The target is a tetratricopeptide (TPR) repeat protein from Quisquiliibacterium transsilvanicum.

Target sequence: MATMLGLPSMVSAVATNPNVKPNEWRLLPPHCMYVEGGPLRFKDPETTRRLWASDPAWTGMHHYCWAIVQEFRTFSAQVSRSHAEAVLRAAIQNLDYVIERSRPGFIYRADMFVRKARIQARLGQYLQAATTARQLIAESPELAEGYFALADVQIKAGRPDQARETLAKGDEAVKDAERFGTLKKQLDLR

Starting nanobody, numbered sequentially along the chain: EVQLVESGGGLVQPGGSLRLSCAASGFLIKIFIMAWFRQAPGKEREGVSGIWPVPDSTYYADSVKGRFTISSDNAKNTVYLQMNSLRPEDTAVYYCARAFIYYGGTLSRSQYDYWGKGTLVTVSS

Folding the sequences together gives this model.
């Protein structure tokens, strides 16, 4: 009988480099051209220097881009469930890496949390996904993204009454009410 | 802070042309997706055209393909919309927008987190 691996690593897992393919770069956000390993990093060094100087998170931003491509790859019908789940766990490690190196107010930080919560929900990790969304709400209660992410997780977890309560809290706290209204339309809430 | 300022709107006859400009400040347009939306009286705001300034990819709503051209000047941090063969149904307030979240170049309004105040285009005989 095979012995279960019983001890989780206490060392930060090395985030997996997915080896972004040439045809995948055009599917990534434009800033990904300038991260570590990006195709314009050395071809447009003035832009690279300005971006990398603007926030310490830029030294790790390739992990954000890696997580994006990993998530995209899991939508192919040819990817098995077990392979998709392994790729999604690697994407979470990449997001954790770059989240840890970013600060509240960094322009990409909210999307890092939203993407992590979405991936956790796809793995059936609804409690962890809700915790991730709540961390964003606690950090930036005026941003629509945290309430949207939490409500989306609650819907997927079969808790639509909690999602309605979350959205009501967002209506009171979110600064950009029009953006929040637009995001709410994307939710499958009856 | 972050600003998007549209200009170039006005009154034009059917078949005429206008060029809209969107001057951005507080960020580099080349690392975002930029788009034009429009809102006619009594209608929802709709996507018109979008651009990835790097690697310079563009997309258009079916209703404007072949008539409108989006472009950017990264050195001036400005996005343009050249509107040709204008029709009365093109009458709207035109808004410049920046995408915060990337979802493959869609004209989905929810991806855009910063908006200009708009410039009015009126196409009338």
């Amino acid at each position: 009988m095979a012995t279960m691996l019983g001890l989780p690593s206490m060392v930060s897992a090395v985030a997996t480099n997915p080896n972004v393919k040439p045809n995948e770069w055009r599917l990534l956000p434009p800033h990904c051209m300038y991260v570590e390993g990006g195709p314009l990093r050395f071809k447009d060094p003035e832009t690279t220097r300005r971006l990398w100087a603007s926030d310490p998170a830029w030294t790790g931003m390739h992990h954000y881009c890696w997580a994006i491509v990993q998530e995209f790859r899991t939508f192919s019908a040819q990817v098995s469930r077990s392979h998709a789940e392994a790729v999604l766990r690697a994407a979470i490690q990449n997001l954790d890496y770059v989240i840890e190196r970013s600060r509240p107010g960094f322009i990409y930080r909210a999307d890092m949390f939203v993407r992590k919560a979405r991936i956790q929900a796809r793995l059936g990790q609804y409690l962890q996904a809700a915790t991730t969304a709540r961390q964003l709400i606690a950090e930036s209660p005026e941003l629509a993204e945290g309430y949207f992410a939490l409500a989306d997780v609650q819907i997927k977890a079969g808790r639509p009454d909690q999602a309605r309560e979350t959205l009501a809290k967002g209506d009171e706290a979110v600064k950009d009410a029009e953006r929040f209204g637009t995001l709410k339309k994307q939710l499958d809430l009856r | 802070e972050v600003q998007l300022v549209e200009s170039g709107g006005g009154l034009v006859q059917p078949g005429g042309s206008l060029r809209l400009s969107c001057a951005a400040s507080g960020f580099l347009i080349k690392i975002f997706i930029m788009a034009w939306f429009r809102q006619a009286p009594g209608k929802e705001r709709e996507g018109v055209s979008g651009i990835w300034p790097v690697p310079d990819s563009t997309y258009y709503a079916d209703s404007v393909k072949g008539r409108f051209t989006i472009s950017s000047d990264n050195a001036k941090n400005t996005v343009y919309l050249q509107m040709n063969s204008l029709r009365p149904e093109d009458t709207a307030v035109y808004y410049c927008a920046r995408a915060f979240i990337y979802y493959g170049g869609t004209l989905s309004r929810s991806q855009y987190d910063y908006w200009g105040k708009g410039t009015l285009v009126t196409v009338s005989s």

All structures, and all judgments of whether a change helps binding, are computed rather than measured.

## Mutant 1: P55Y, S57D, I101Q

In the binder's CDR2, P55 rests on target M33 and S57 has no steady partner, while I101 in CDR3 lies against target D111. This mutant is predicted to be affinity-enhancing and becomes the template, the design on which further changes are made.

Y55 covers target R26 and M33, and D57 forms a salt bridge with R26. Q101 packs on target P29 and hydrogen-bonds to R115 and the L27 backbone. The new polar pairings plausibly outweigh binder V54's lost contact with target L40.

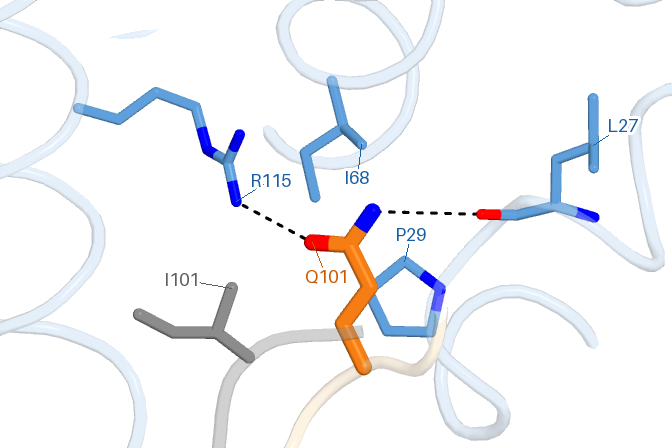
I101Q (old side chain gray, new orange) near target L27, P29 and R115 (blue), with the old binder laid onto the new pose. Only one of the repeated predictions is pictured each time, with dashes for its possible hydrogen bonds; only those that persist from model to model count as bonds in the text.

## Mutant 2: F32W, Q101L

F32 in CDR1 packs on target I107, and Q101 holds target L27, P29 and R115. Judged against the template, the pair confers diminished predicted binding.

W32 still meets I107, but L101 only leans on target D111. Leucine's side chain cannot hydrogen-bond, which may explain the decline.

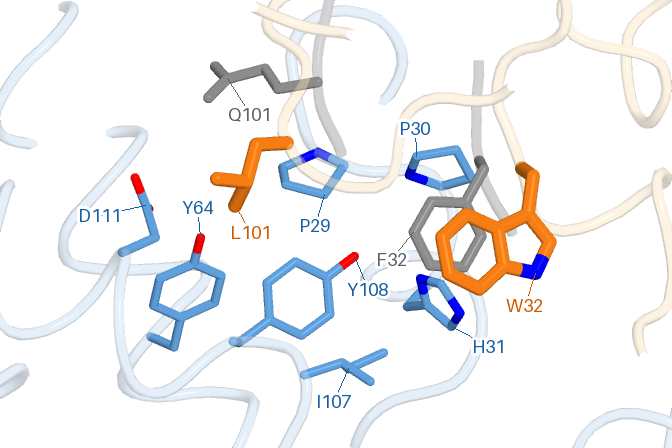
Q101L and F32W near target P29, I107 and D111.

## Mutant 3: L28N, Y103L

L28 in CDR1 lies against target R50 and L51, while Y103 in CDR3 has no steady partner. In simulations, this variant is predicted to bind far less favorably than the template.

N28 only grazes the target, L103 finds no lasting contact, and binder K30 lets go of target T47. Leucine at 28 may help seat CDR1 on this helix.

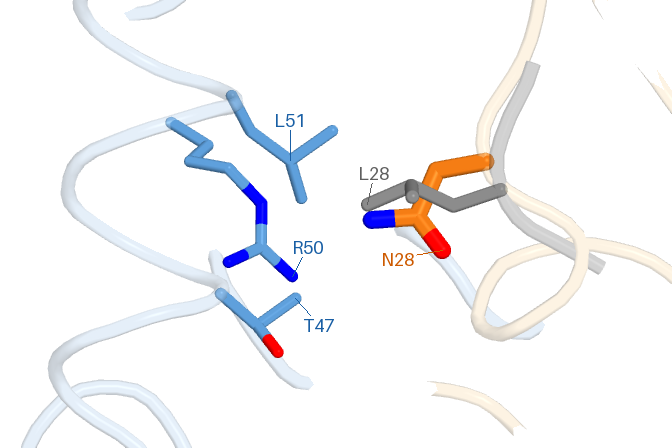
L28N near target T47, R50 and L51.

## Mutant 4: L28G, I31P, W52F

Alongside L28's contacts, binder I31 packs on target H31, Y34 and L51, and W52 on target R26 and P30. With these changes, the nanobody becomes a much weaker predicted binder.

P31 gains a backbone hydrogen bond to H31 but leaves L51. G28 hardly reaches R50, F52 keeps only P30, and binder K30 again releases target T47. Smaller side chains probably cover too little surface.

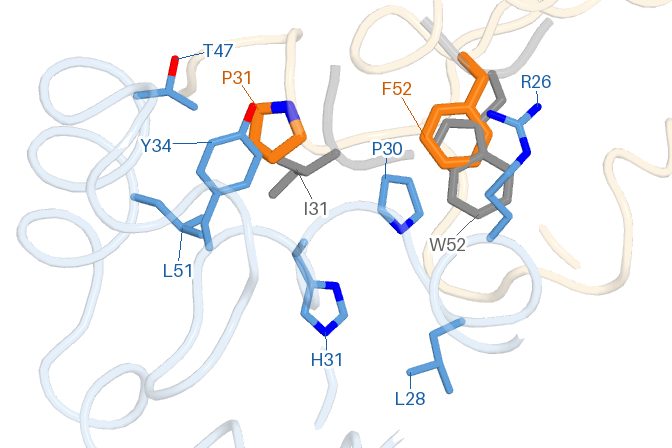
I31P and W52F near target R26, P30, H31 and Y34.

## Mutant 5: K30Y, R109N

K30 in CDR1 forms a salt bridge with target D44 and hydrogen-bonds to T47, while R109 in CDR3 pairs with target E178. The computed outcome is a steep decline.

No reliable pose emerges, so new contacts cannot be read. Removing both positive charges may be responsible.

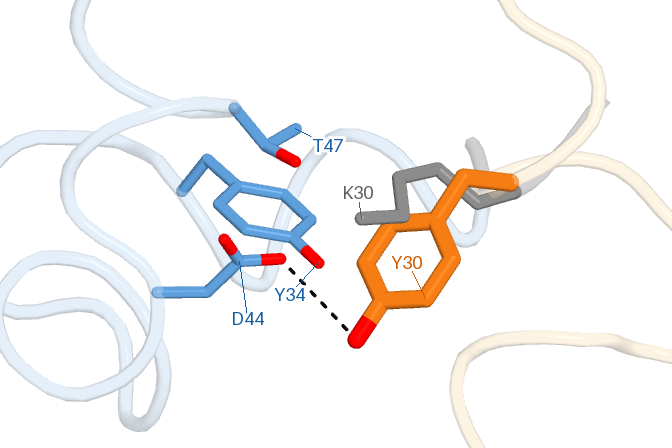
K30Y near target Y34, D44 and T47.

## Mutant 6: Y55L, R109P

Y55 covers target R26 and M33, and R109 bridges to target E178. The mutant is predicted to be affinity-enhancing and becomes the template.

L55 keeps both partners, while P109 merely brushes target R179 and T182. The contacts do not explain the gain, but R109's salt bridge appears dispensable, which points to K30Y in mutant 5.

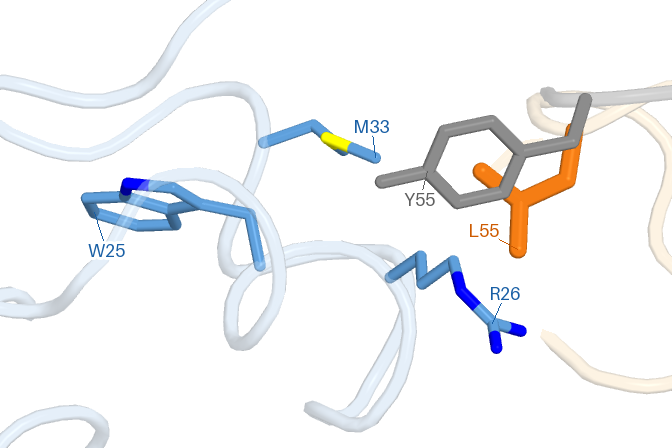
Y55L near target W25, R26 and M33.

## Mutant 7: I33V, W52R

I33 in CDR1 sits on target P30, and W52 has no steady contact in this template. Together, the changes confer improved predicted binding, and both are carried forward.

V33 stays on P30. R52 also packs there and hydrogen-bonds to the backbone of target R26, which may compensate for bringing two positive charges close.

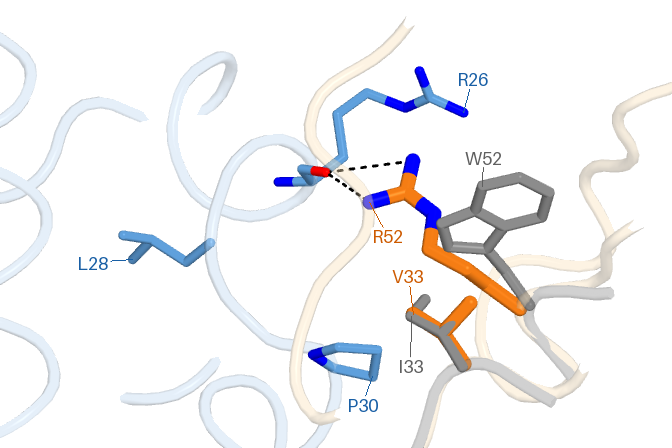
W52R and I33V near target R26, L28 and P30.

## Mutant 8: F32I, Y112R

F32 rests on target I107, and Y112 in CDR3 makes a backbone hydrogen bond to target R179. The modelled variant binds far less favorably than the template.

The pose shifts: I32 scarcely meets I107, R112 moves to target G105 and L143, and binder S110 loses target R179 and Q186. Losing the ring at 32 or placing a positive charge near R179 could each unsettle the fit.

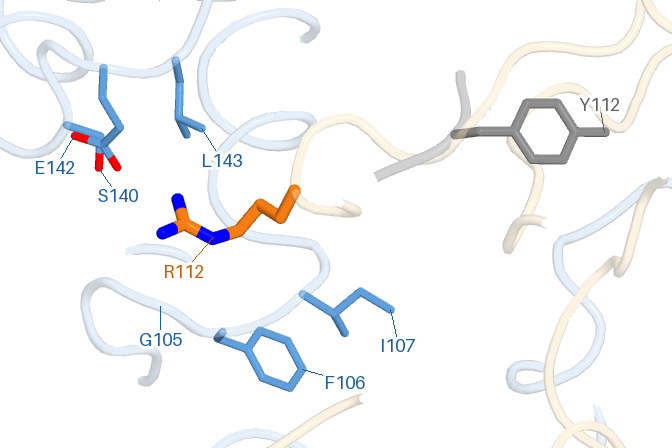
Y112R near target G105, I107 and L143, with the old binder laid onto the new pose.

## Mutant 9: Y112M, D113R

Y112 bonds to target R179, which neighboring D113 only skims. Once both are replaced, the binder is predicted to be neither tighter nor weaker, and the template stays.

M112 preserves the backbone bond, suggesting that the ring is unnecessary. R113 forms a salt bridge with target D111, perhaps offset by repulsion from R179.

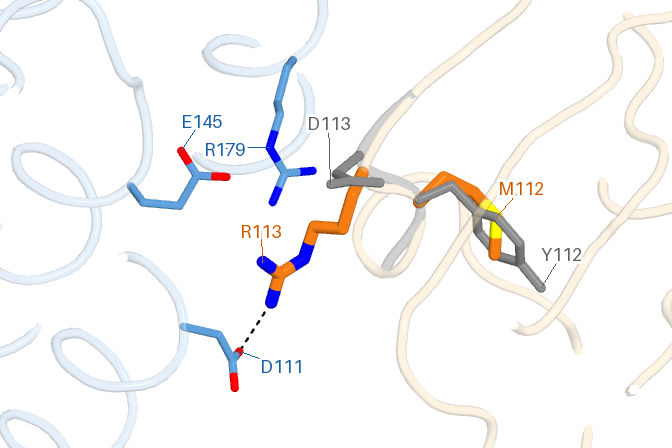
D113R and Y112M near target D111, E145 and R179.

## Mutant 10: F32W, Q101V

F32 contacts target I107, while Q101 packs on target P29 and bonds to the L27 backbone. The predicted result is a large decline.

W32 extends to target Y108, but V101 makes only glancing contacts. As in mutant 2, the missing amide is a likely cause, though F32W accompanies both.

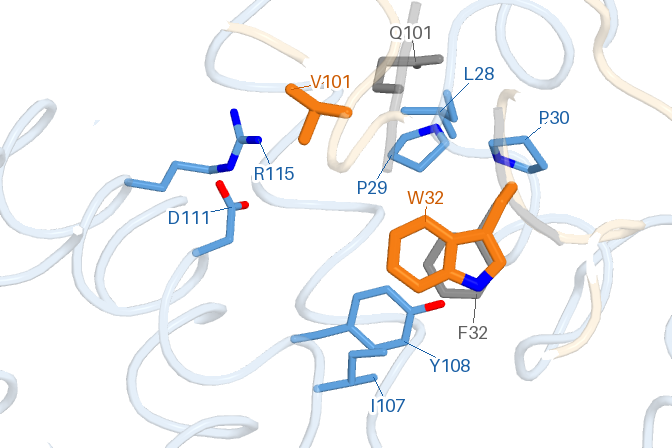
Q101V and F32W near target P29, I107, Y108 and D111.

## Mutant 11: I31K, R52Y

I31 nestles against target H31, Y34 and L51, and R52 engages target R26 and P30. This mutant is predicted to be strongly affinity-reducing.

Its placement is uncertain. Lysine probably suits that largely nonpolar patch poorly, and tyrosine may not reproduce R52's hydrogen bond.

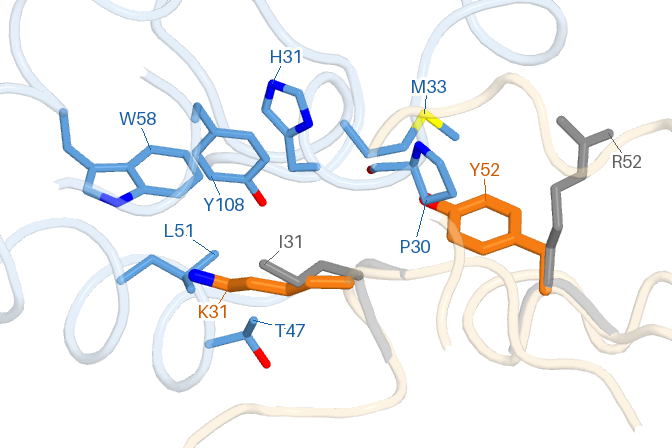
I31K and R52Y near target P30, H31 and L51, with the variant laid onto the earlier design's pose.

## Mutant 12: D57Y, R98H

D57 pairs with target R26, while R98 in CDR3 lightly touches target I107. Compared with the template, the changes confer greatly diminished computed binding.

No dependable pose results. Tyrosine cannot replace the salt bridge, although R98 might also support the shape of CDR3.

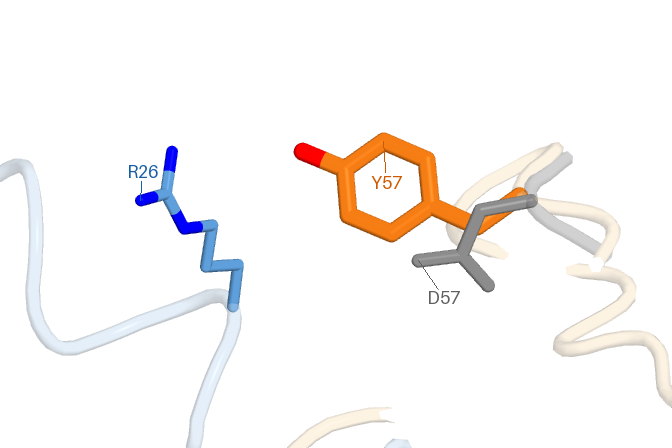
D57Y near target R26.

## Mutant 13: L28Q, R52N, Y112R

Binder L28 packs on target R50, R52 bonds to the target R26 backbone, and Y112 bonds to target R179. In simulations, the variant is predicted to bind less favorably than the template.

Q28 loosens its hold on R50, N52 keeps only target P30, and R112 retains its backbone bond but sits near R179's like charge. Each could contribute.

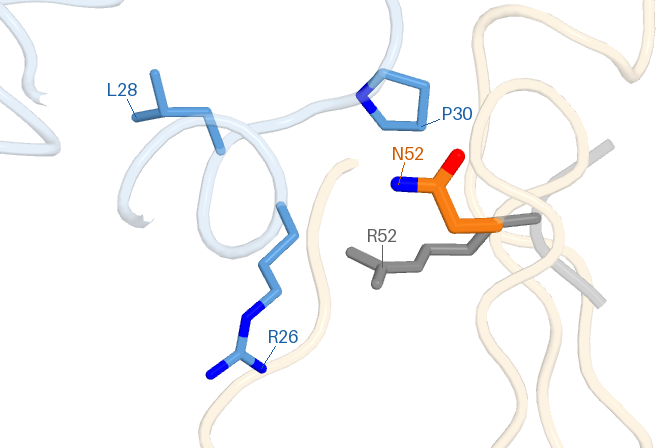
R52N near target R26, L28 and P30.

## Mutant 14: K30R, Q101L

K30 holds target D44 and T47, and Q101 holds target L27 and P29. With both changes, the nanobody is expected to be a far weaker binder.

R30 keeps the salt bridge but loses T47, so charge alone may not suffice. L101 gives up the hydrogen bond, and binder F100 leaves target I107.

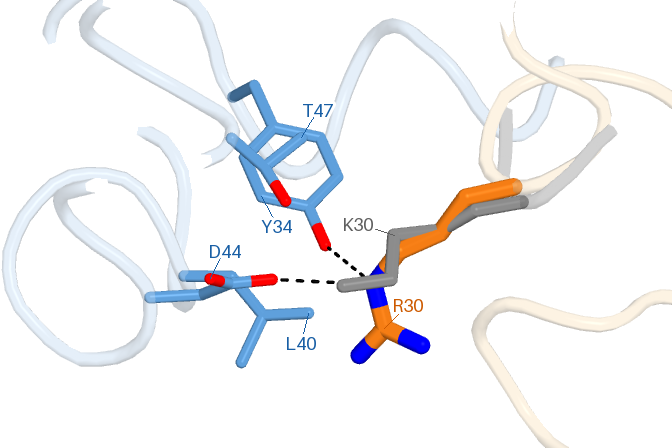
K30R near target Y34, D44 and T47.

## Mutant 15: K30Y, L55D

K30 spans target D44 and T47, and L55 lies on target R26 and M33. The modelled outcome is a sharp decline.

Y30 keeps T47 without the salt bridge. D55 barely reaches R26 despite its opposite charge and abandons M33, suggesting that this position needs nonpolar packing.

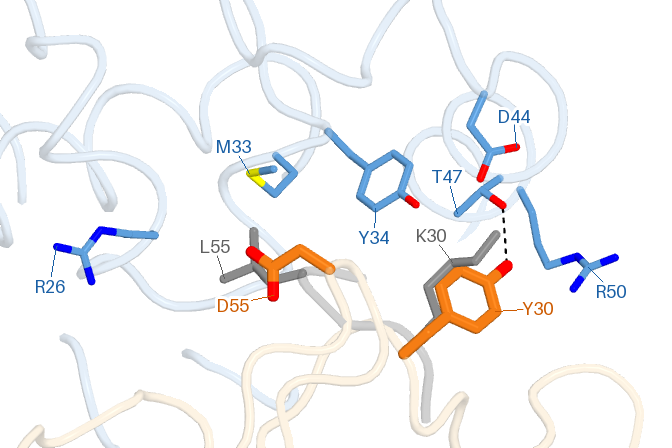
K30Y and L55D near target R26, M33, D44 and T47.

## Mutant 16: K30W, F100L, Y103E

Besides K30's hold on target D44 and T47, F100 in CDR3 covers target I107, Y108 and D111, and Y103 grazes target R115. The mutant is predicted to be strongly affinity-reducing.

W30 retains T47 but not D44, L100 keeps only Y108, and E103 finds no steady partner. The lost charge and smaller packing surface probably both matter.

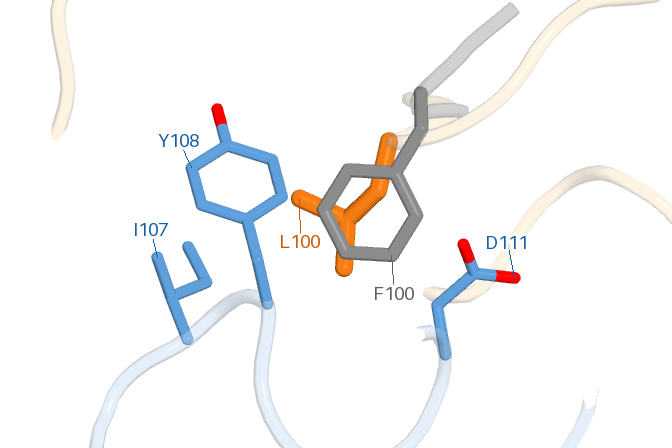
F100L near target I107, Y108 and D111.

## What the target wants

Mutant 7 is the best design overall, predicted to bind far better than the start through a confidently modelled interface. It carries I33V, W52R, P55L, S57D, I101Q and R109P.

Final sequence: EVQLVESGGGLVQPGGSLRLSCAASGFLIKIFVMAWFRQAPGKEREGVSGIRPVLDDTYYADSVKGRFTISSDNAKNTVYLQMNSLRPEDTAVYYCARAFQYYGGTLSPSQYDYWGKGTLVTVSS

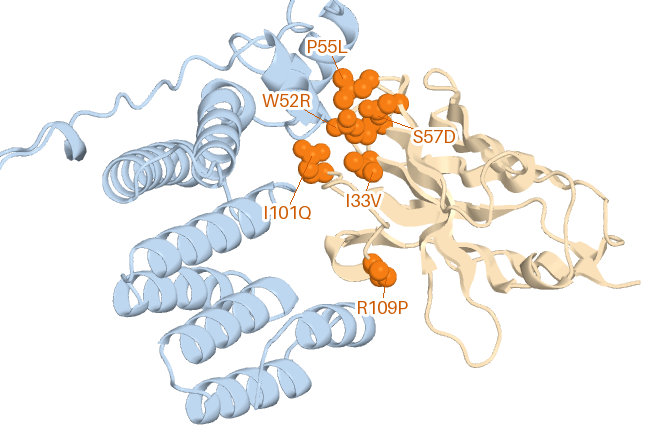
The final complex, with the target pale blue, the binder pale orange and side chains that differ from the start as orange spheres.

Because changes came in groups, individual preferences are inferences. In CDR1, the predictions favor nonpolar L28 and I31 against target R50, H31, Y34 and L51, F32 on I107, and valine at 33 on P30. Binder position 30 favors lysine, the only residue tried that engages both target D44 and T47.

Around target R26, the predictions favor a hydrogen-bonding arginine at binder position 52, an acid at 57, and a nonpolar side chain at 55 that also covers target M33. In CDR3, they favor aromatic F100 over target I107 and Y108, and glutamine at 101 for the target L27 backbone. Binder S110 and Y112 hold target R179 through backbone bonds, while framework E44 and R45 pair with target K185 and E178.

The predictions argue against replacing binder K30 or D57, and against small or polar residues at 28, charge at 31 or 55, nonpolar residues at 101, and arginine at 112.